Antibody Fv variants against the bacterial Fic protein

The target is the bacterial filamentation induced by cAMP protein, Fic: MILDTVNTSTPEVTQEVTPEVRLLSVLASEMTRHQLKEALGLKDDEHFRKTYLLPALDAGLIEMTIPDKPCSSKQKYRLTGKGRQVMA

The starting Fv, with its heavy chain (HC) and light chain (LC) each numbered sequentially: VH: QVHLVQSGAEVKKPGASVKVSCKASGYTFTVAVFHWVRQAPGQRLEWMGWIDEENGVTRYSQKFQDRVTITRDTSASTAYMELSSLRSEDTAVYYCALEYVGYDDDHGIIWGQGTMVTVSS VL: DIVMTQSPDSLAVSLGERATINCKSSQNLFDSKNNENYLAWYQQKPGQPPKLLFYWASTRASGVPDRFSGSGSGTDFTLTISSLQAEDVAVYYCHQEYTEPYTFGGGTKVEIK

Predicted complex (target, then binder):
Amino acid sequence: MILDTVNTSTPEVTQEVTPEVRLLSVLASEMTRHQLKEALGLKDDEHFRKTYLLPALDAGLIEMTIPDKPCSSKQKYRLTGKGRQVMA
Amino acid sequence: QVHLVQSGAEVKKPGASVKVSCKASGYTFTVAVFHWVRQAPGQRLEWMGWIDEENGVTRYSQKFQDRVTITRDTSASTAYMELSSLRSEDTAVYYCALEYVGYDDDHGIIWGQGTMVTVSS
Amino acid sequence: DIVMTQSPDSLAVSLGERATINCKSSQNLFDSKNNENYLAWYQQKPGQPPKLLFYWASTRASGVPDRFSGSGSGTDFTLTISSLQAEDVAVYYCHQEYTEPYTFGGGTKVEIK
């Protein structure tokens, strides 16, 4: 329940926003790896990749726009149907 | 600076298998794919397949799919190509090539030095 | 499979003169989704691995001298060396990455006349 608003600034909440869900929250339409990293405010490439990007791909929440060429410099990422469902 | 170092030359008899290694050193990529390409003496280059370094997904040329296995060891930053049921026609230099995208969306490809595989009776 | 046909098979050019290498593909290499031609050029010297010169037909790889240019689209592509240098003696290959299996041309050997 994101509709169940707690009207306090006290951080008693249990956590449940995973890094990959954080990534989904910043993903607008289609974004490059660089755009996603910047939107997350991350400096470390390895941390971004291991903690955010790969888990979101592995969970099927995002997909490559050019899946047959993983190394395309035009590669972007977008939500899958599953990813949109998680964010709904 | 990224370097690819391949295992040494091999001499094999027909019917044997060969496994060539390709070690990448010195860099973190956002995406990386190891390709394997061979070149028989005096012939054009011939693409054999690739492996995604991070998730292990492979694609093989239909010509080789029954005899080639491409694997990787992520902890060692090493890819492997194994070709079985060798024939004299498999005599070639075998190259690995690392296709990558860096953090700045730089696209690049780095080739190993090549591994000569000779198949003779 | 996409057949890549290069012409000429060999080319002798005087130092400082223009070398022109042509490549034809049996299928259109333009991907309208990405608005790019999936054609690469490689240089290979004896005993060495290939070196990437261009990808997407005309995008220069890092460290490639300005005298090299790549052009063309669809099925017809050209690699040009505007002023041949001694170090440019090599075999040049075109290579398609449009569809698997990715295939190479037969090569064009460039020599000094």
């Amino acid at each position: 329940m994101i509709l169940d608003t707690v009207n306090t600034s006290t951080p008693e909440v249990t956590q449940e926003v995973t890094p990959e869900v954080r990534l989904l929250s910043v993903l607008a339409s289609e974004m490059t790896r660089h755009q996603l990293k910047e939107a997350l405010g991350l400096k470390d490439d390895e941390h971004f990749r291991k903690t955010y990007l790969l888990p979101a791909l592995d969970a099927g929440l995002i997909e490559m726009t050019i899946p047959d060429k993983p190394c395309s410099s035009k590669q972007k990422y977008r939500l899958t149907g599953k990813g949109r469902q998680v964010m709904a | 600076q990224v370097h690819l170092v391949q295992s040494g030359a091999e001499v094999k008899k027909p019917g044997a298998s060969v496994k060539v290694s390709c070690k990448a050193s010195g860099y973190t990529f956002t995406v990386a794919v190891f390709h394997w390409v061979r070149q028989a003496p005096g012939q054009r280059l011939e693409w054999m397949g690739w492996i995604d370094e991070e998730n292990g997904v492979t694609r093989y040329s239909q010509k080789f799919q029954d005899r080639v296995t491409i694997t990787r060891d992520t902890s060692a930053s090493t890819a492997y190509m194994e070709l079985s049921s060798l024939r004299s026609e498999d005599t070639a230099v075998y190259y690995c090539a690392l296709e990558y995208v860096g953090y700045d969306d730089d696209h690049g490809i780095i080739w190993g030095q090549g591994t000569m595989v000779t198949v003779s009776s | 499979d996409i057949v890549m046909t290069q012409s000429p098979d060999s080319l002798a050019v005087s130092l400082g003169e223009r070398a022109t290498i042509n490549c034809k593909s049996s299928q259109n290499l333009f991907d309208s989704k990405n608005n790019e031609n999936y054609l690469a050029w490689y240089q290979q010297k004896p005993g060495q691995p290939p070196k990437l010169l261009f990808y997407w037909a005309s995008t220069r790889a890092s460290g490639v001298p300005d005298r090299f240019s790549g052009s063309g689209s669809g099925t017809d592509f050209t690699l040009t060396i505007s002023s041949l240098q001694a170090e440019d003696v090599a075999v040049y290959y075109c290579h398609q990455e449009y569809t698997e299996p990715y295939t190479f041309g037969g090569g064009t050997k460039v020599e000094i006349k």

All structures and binding changes here are computed, not measured, and reflect how a prediction model rates each variant's interface.

The first mutant changes HC V to T at position 31 and HC D to N at position 52. V31 rests against target R33, P70 and C71, while D52 only grazes P70. The pair is predicted to stabilize the complex greatly, and this mutant becomes the template. T31 keeps P70 and C71, N52 settles against P70, and HC Y103 and D105 pick up target R49 and H34, respectively. A neutral amide may sit more comfortably beside proline than a charged carboxylate, though either change could account for the gain.

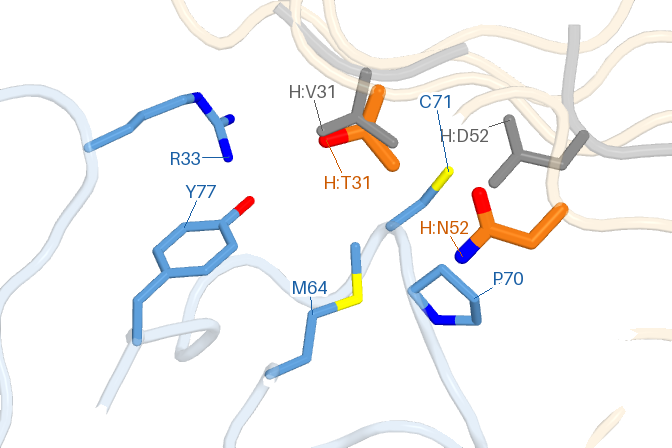
HC V to T at 31 and D to N at 52 near target R33, P70 and C71, with old side chains gray, new ones orange and target residues blue. Dashes in these pictures mark polar contacts in a single prediction; the discussion ignores those that don't recur across predictions.

Next come HC V to M at position 33 and HC V to E at position 101. These valines lie against target P70 and C71, respectively. The mutant ranks far worse and is dropped. The model cannot place it reliably, so its contacts are unknown; extra length at 33 or a charge at 101 could disturb the fit around this target loop.

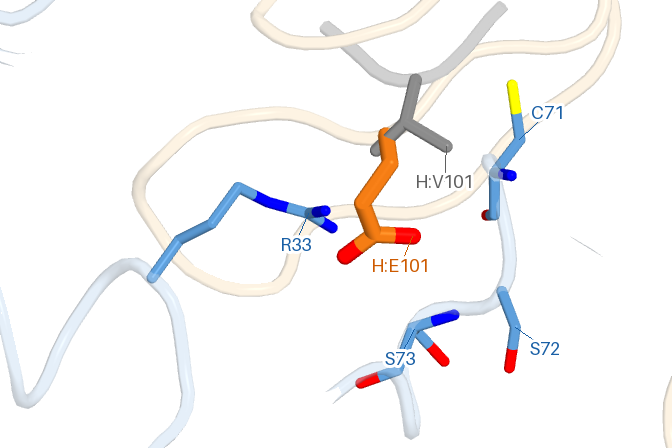
HC V to E at 101, with target R33, C71, S72 and S73.

HC T to G at position 28 is paired with LC E to S at position 97. T28 has no consistent target contact, and E97 forms a backbone hydrogen bond with target K69. Predicted binding is improved, making this the new template. S97 keeps the bond, G28 stays off the target, and HC Y103 loses target R49. The contacts do not explain the gain.

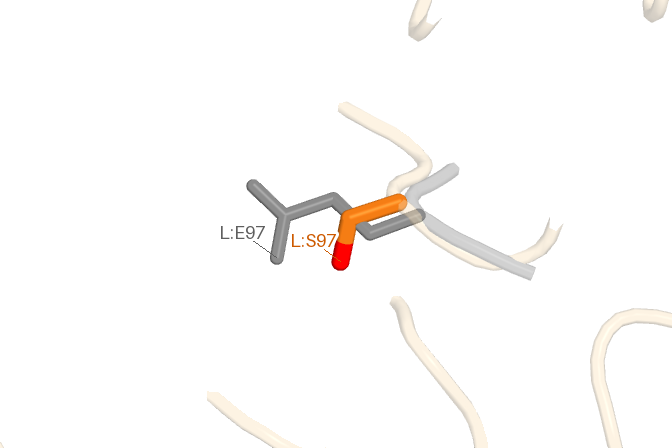
LC E to S at 97, with no target residue near enough to draw.

The following mutant has HC E to P at position 53 and LC Y to M at position 98. E53 forms a salt bridge with target R49, and Y98 has a backbone hydrogen bond to target K69. The calculation strongly disfavors it, so the template stands. P53 makes no lasting contact and M98 only brushes K69. Losing both polar links is a plausible cause, and proline may also distort the CDR-H2 loop.

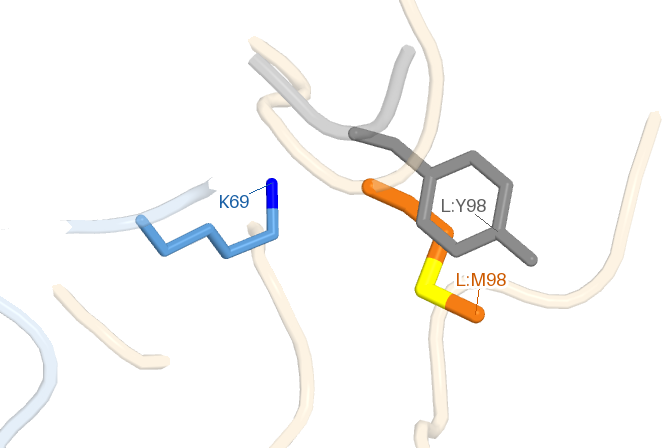
LC Y to M at 98, beside target K69.

HC D to G at position 105 comes with LC D to N at position 31. D105 lies against target H34 and hydrogen-bonds to it, whereas D31 just reaches target K69. Predicted binding is sharply reduced, and neither change is kept. Both new residues are out of touch with the target. HC W50 and R59 engage target D68, but LC N34 and Y98 lose their bonds to target S72 and K69. Removing the H34 anchor may let the Fv shift.

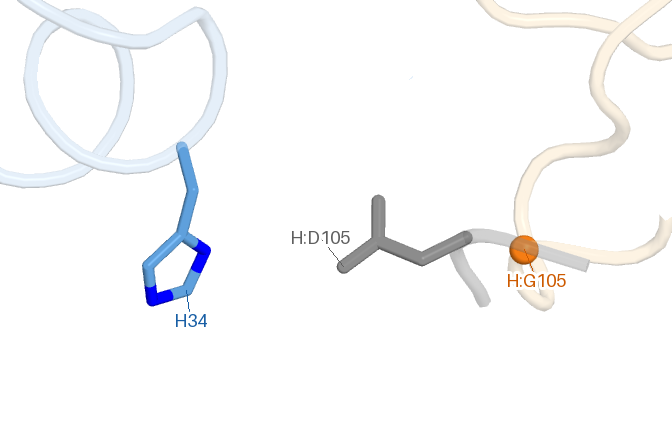
HC D to G at 105, beside target H34.

LC Y to V at position 98 is tested alone, at the residue with a backbone bond to target K69. Predicted binding is essentially unchanged, and the template keeps Y98. V98 makes the same bond, which suggests that the aromatic ring adds little.

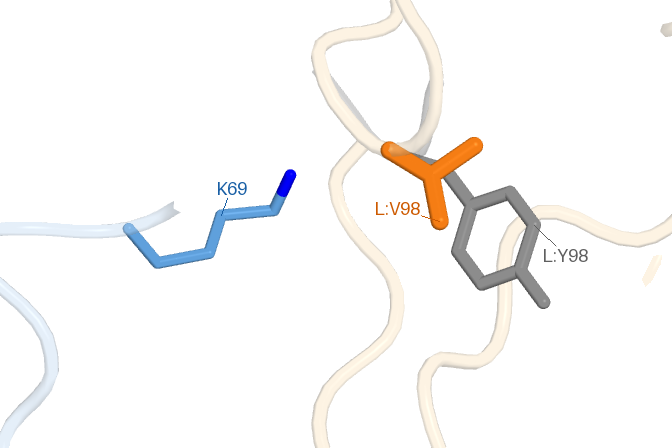
LC Y to V at 98, beside target K69.

Another mutant combines HC V to I at position 33 with HC Y to G at position 100. V33 sits against target P70, and Y100 skims target C71. The combination is predicted to destabilize the complex severely and is discarded. No dependable binding arrangement emerges. Isoleucine may crowd P70, or glycine may leave CDR-H3 too flexible.

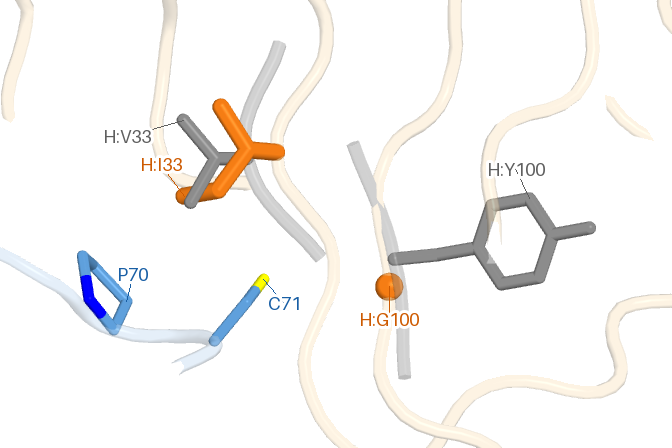
HC V to I at 33 and Y to G at 100, with target P70 and C71.

The LC then receives K to R at position 33 and Y to E at position 102. K33 leans on target I66, and Y102 is marginally in contact with target D68 and K69. The ranking hardly moves, and the template is retained. R33 of the LC forms a salt bridge with target D68, while E102 makes no regular contact. LC D31 also ends up near D68, and repulsion between these acids may offset the new bridge.

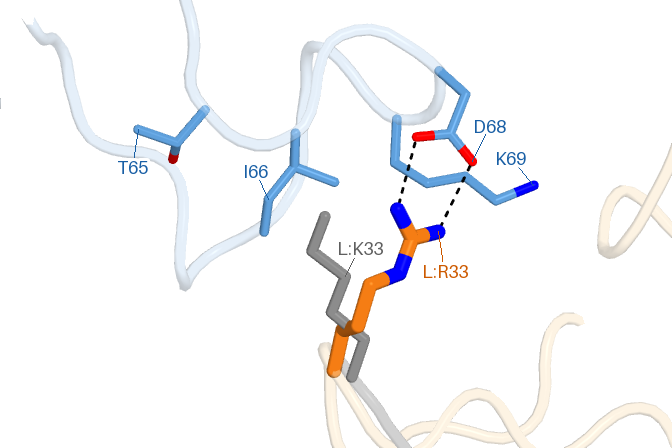
LC K to R at 33, with target T65, I66, D68 and K69.

In the HC, N to I at position 52 accompanies E to D at position 99. N52 contacts target P70, and E99 contacts target C71. This mutant ranks worse and is set aside. Both replacements keep those partners, and new contacts appear with target L57, D58 and R33, but HC W50 comes away from P70. Branched isoleucine may interfere with the neighboring tryptophan, although the shorter acid at 99 could also contribute.

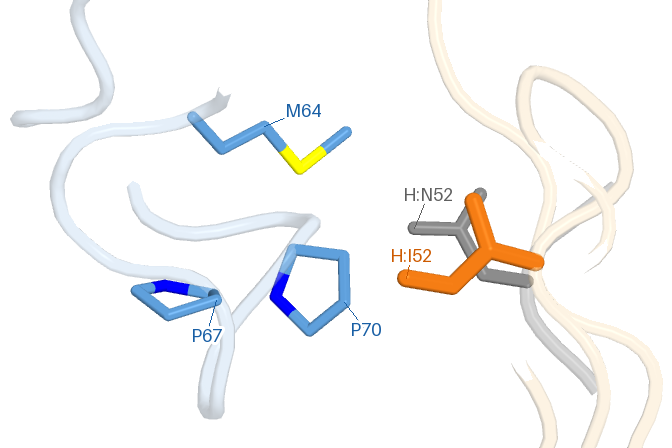
HC N to I at 52, with target M64, P67 and P70.

HC E to R at position 54 is combined with LC N to F at position 34. E54 forms a salt bridge with target R49 and lies along target L54 and L57; N34 hydrogen-bonds to target S72. The mutant is heavily disfavored by the calculation and is not carried forward. Arginine keeps the leucine contacts and pairs with target D58 instead, while F34 meets target I66 and K74. The bonds from LC positions 34 and 98 to S72 and K69 disappear, and HC D104 approaches the like-charged target D45. These costs may outweigh the new contacts.

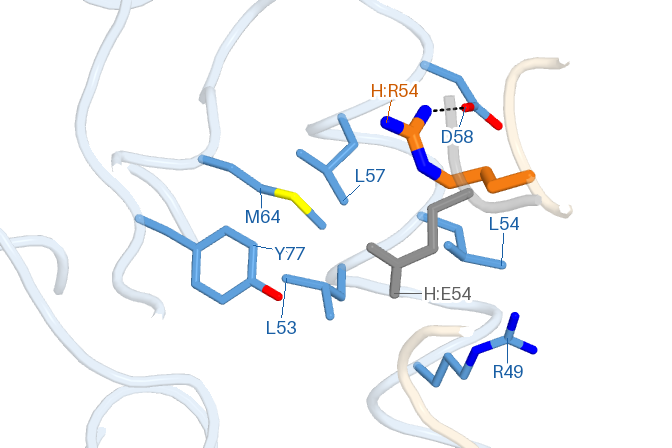
HC E to R at 54, with target R49, L54, L57 and D58.

A further pair is HC Y to T at position 27 and LC N to Q at position 34. Y27 has no persistent contact, and N34 supplies the bond to target S72. The calculation rates this about level with the template, which stays. T27 grazes target E46. Q34 preserves the S72 bond and touches target I66 as LC K33 leaves it, so the longer amide appears to do the same job.

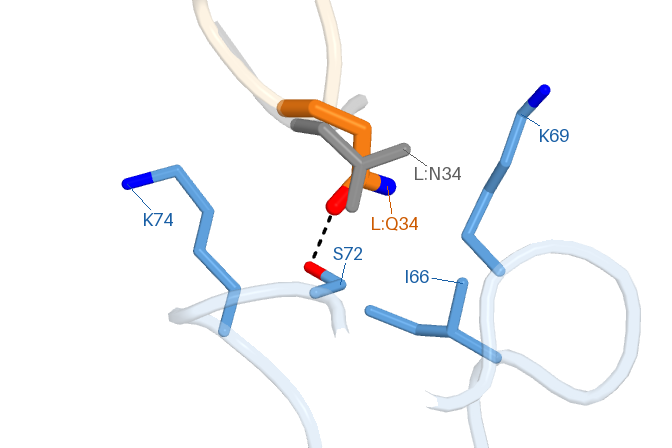
LC N to Q at 34, with target I66, K69, S72 and K74.

HC T to F at position 31 is tried with LC S to E at position 97, the starting residue there. T31 sits against target P70 and C71, and S97 has the backbone bond to target K69. Predicted binding falls steeply, and both changes are dropped. E97 keeps the bond, but F31 leaves the target loop for R33, L53, L54, L57 and M64. HC W50 loses P70, HC E53 loses R49 and HC E54 loses L57. The ring finds a hydrophobic patch, apparently at the expense of its neighbors, though E97 may share the cost.

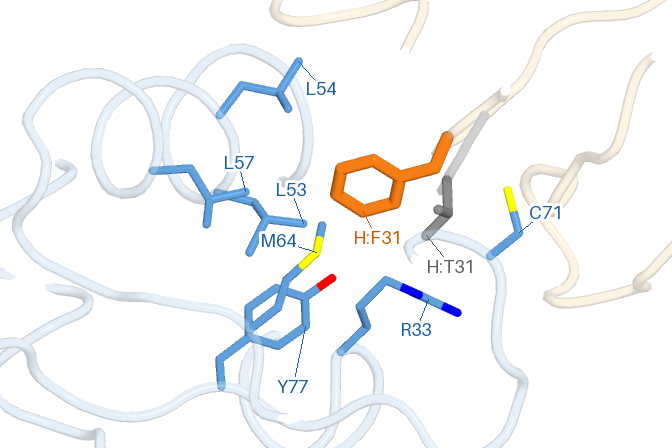
HC T to F at 31, with target R33, L53, L54, L57, M64 and C71.

HC E to M at position 54 is made on its own. E54 bridges to target R49 while lying against target L54 and L57. The change is favored by the calculation and enters the template. M54 gives up the salt bridge and spreads across target L53, L54, L57 and M64. A flexible, nonpolar side chain probably suits this patch better than an acid, and HC E53 remains to pair with R49. HC G102 also gains a backbone bond to target R33, and HC D105 a salt bridge with it, although that bridge appears in several poorer mutants too.

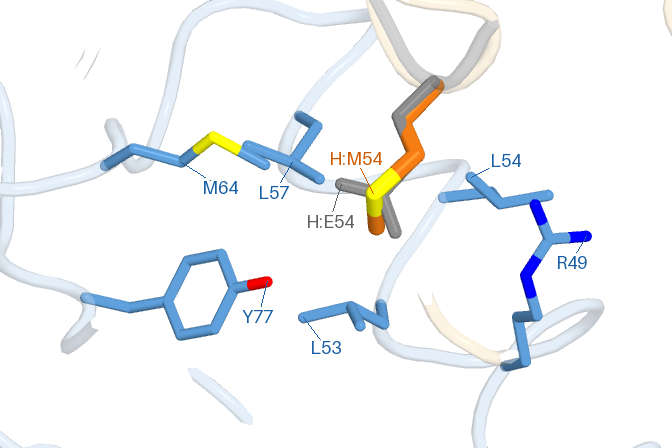
HC E to M at 54, with target R49, L53, L54, L57 and M64.

Another single change is HC T to V at position 30. T30 touches and hydrogen-bonds to target R33, and has a backbone bond to target R49. There is no clear difference in predicted binding, so T30 stays. V30 keeps everything but the hydrogen bond to R33, and HC M54 slips off target M64. The hydroxyl seems dispensable when the shape is preserved.

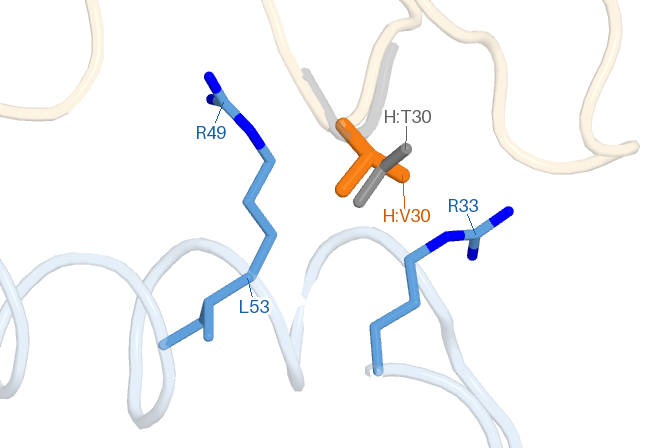
HC T to V at 30, with target R33, R49 and L53.

HC N to I at position 52 returns, now with HC H to V at position 107. N52 rests on target P70, and H107 lightly touches target C71. The mutant ranks much worse, leaving the template as it is. I52 still meets P70, V107 has no stable contact, and HC M54 loses target L53. HC W50 again separates from P70, which casts suspicion on isoleucine, though it is never tested alone.

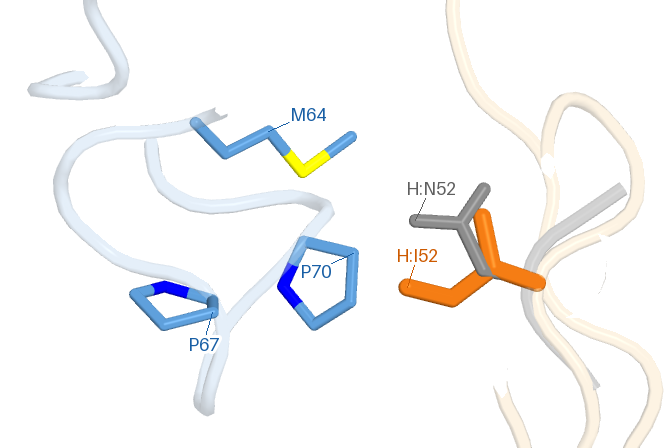
HC N to I at 52, with target M64, P67 and P70.

HC V to P at position 33 is coupled with LC Y to N at position 98. V33 contacts target P70, and Y98 has the backbone bond to target K69. A large destabilization of the complex is predicted, and the pair is not adopted. N98 keeps its bond and P33 touches both P70 and C71, but HC T30 loses its backbone bond to target R49 and HC N52 leaves P70. Proline may reshape CDR-H1, though an effect of N98 cannot be excluded.

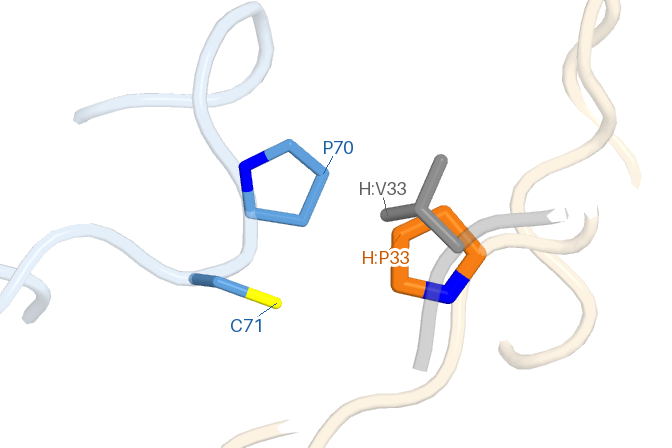
HC V to P at 33, with target P70 and C71.

LC Y to D at position 102 replaces a residue that only skims target D68 and K69. Predicted binding stays about the same, and the template keeps Y102. D102 makes no sustained contact, consistent with a peripheral role for this position.

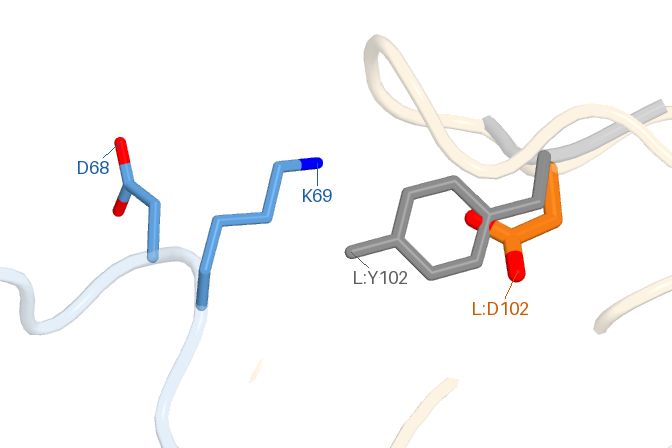
LC Y to D at 102, with target D68 and K69.

The best design overall is the template with HC M54, which ranks far better than the start and has a confidently predicted interface. It carries HC T to G at 28, V to T at 31, D to N at 52 and E to M at 54, plus LC E to S at 97.

Its sequence is: VH: QVHLVQSGAEVKKPGASVKVSCKASGYGFTTAVFHWVRQAPGQRLEWMGWINEMNGVTRYSQKFQDRVTITRDTSASTAYMELSSLRSEDTAVYYCALEYVGYDDDHGIIWGQGTMVTVSS VL: DIVMTQSPDSLAVSLGERATINCKSSQNLFDSKNNENYLAWYQQKPGQPPKLLFYWASTRASGVPDRFSGSGSGTDFTLTISSLQAEDVAVYYCHQSYTEPYTFGGGTKVEIK

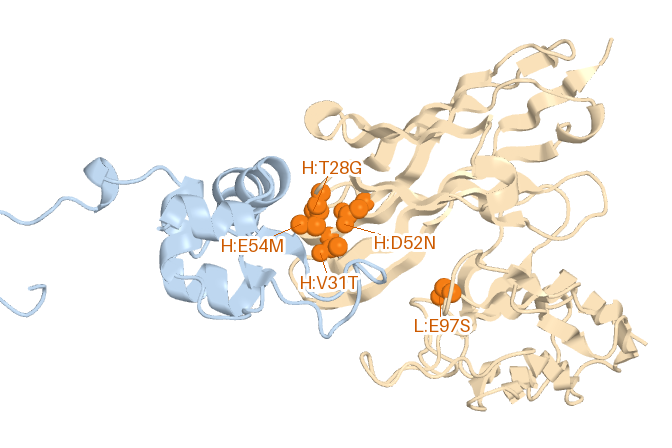
The whole final complex, with the target pale blue, the Fv pale orange and side chains that differ from the start as orange spheres.

Against this target, the predictions favor a close fit around loop residues P70 and C71, supplied by HC T31, V33, W50, N52, E99 and V101. They favor a small side chain at HC 31, valine at 33 and a neutral amide at 52. The target's hydrophobic patch of L53, L54, L57 and M64 prefers flexible, nonpolar methionine to glutamate at HC 54, the only gain traced to a single change.

The favored polar contacts use acids at HC 53, for target R49, and HC 105, for target R33 and H34, with an amide at LC 34 for target S72. HC F29 and T30 hold target R49 through backbone bonds, as LC S97 and Y98 do for target K69. Valine is tolerated at HC 30 and LC 98, and an acid at LC 102.

The calculation disfavors mutants that replace HC V33, put phenylalanine at HC 31 or isoleucine at HC 52, or remove the acids at HC 53 and 105. Each of these comes with a second change, so the individual blame is uncertain. New salt bridges or hydrophobic contacts bring no predicted benefit in mutants that loosen the existing hold on target K69, P70 and S72.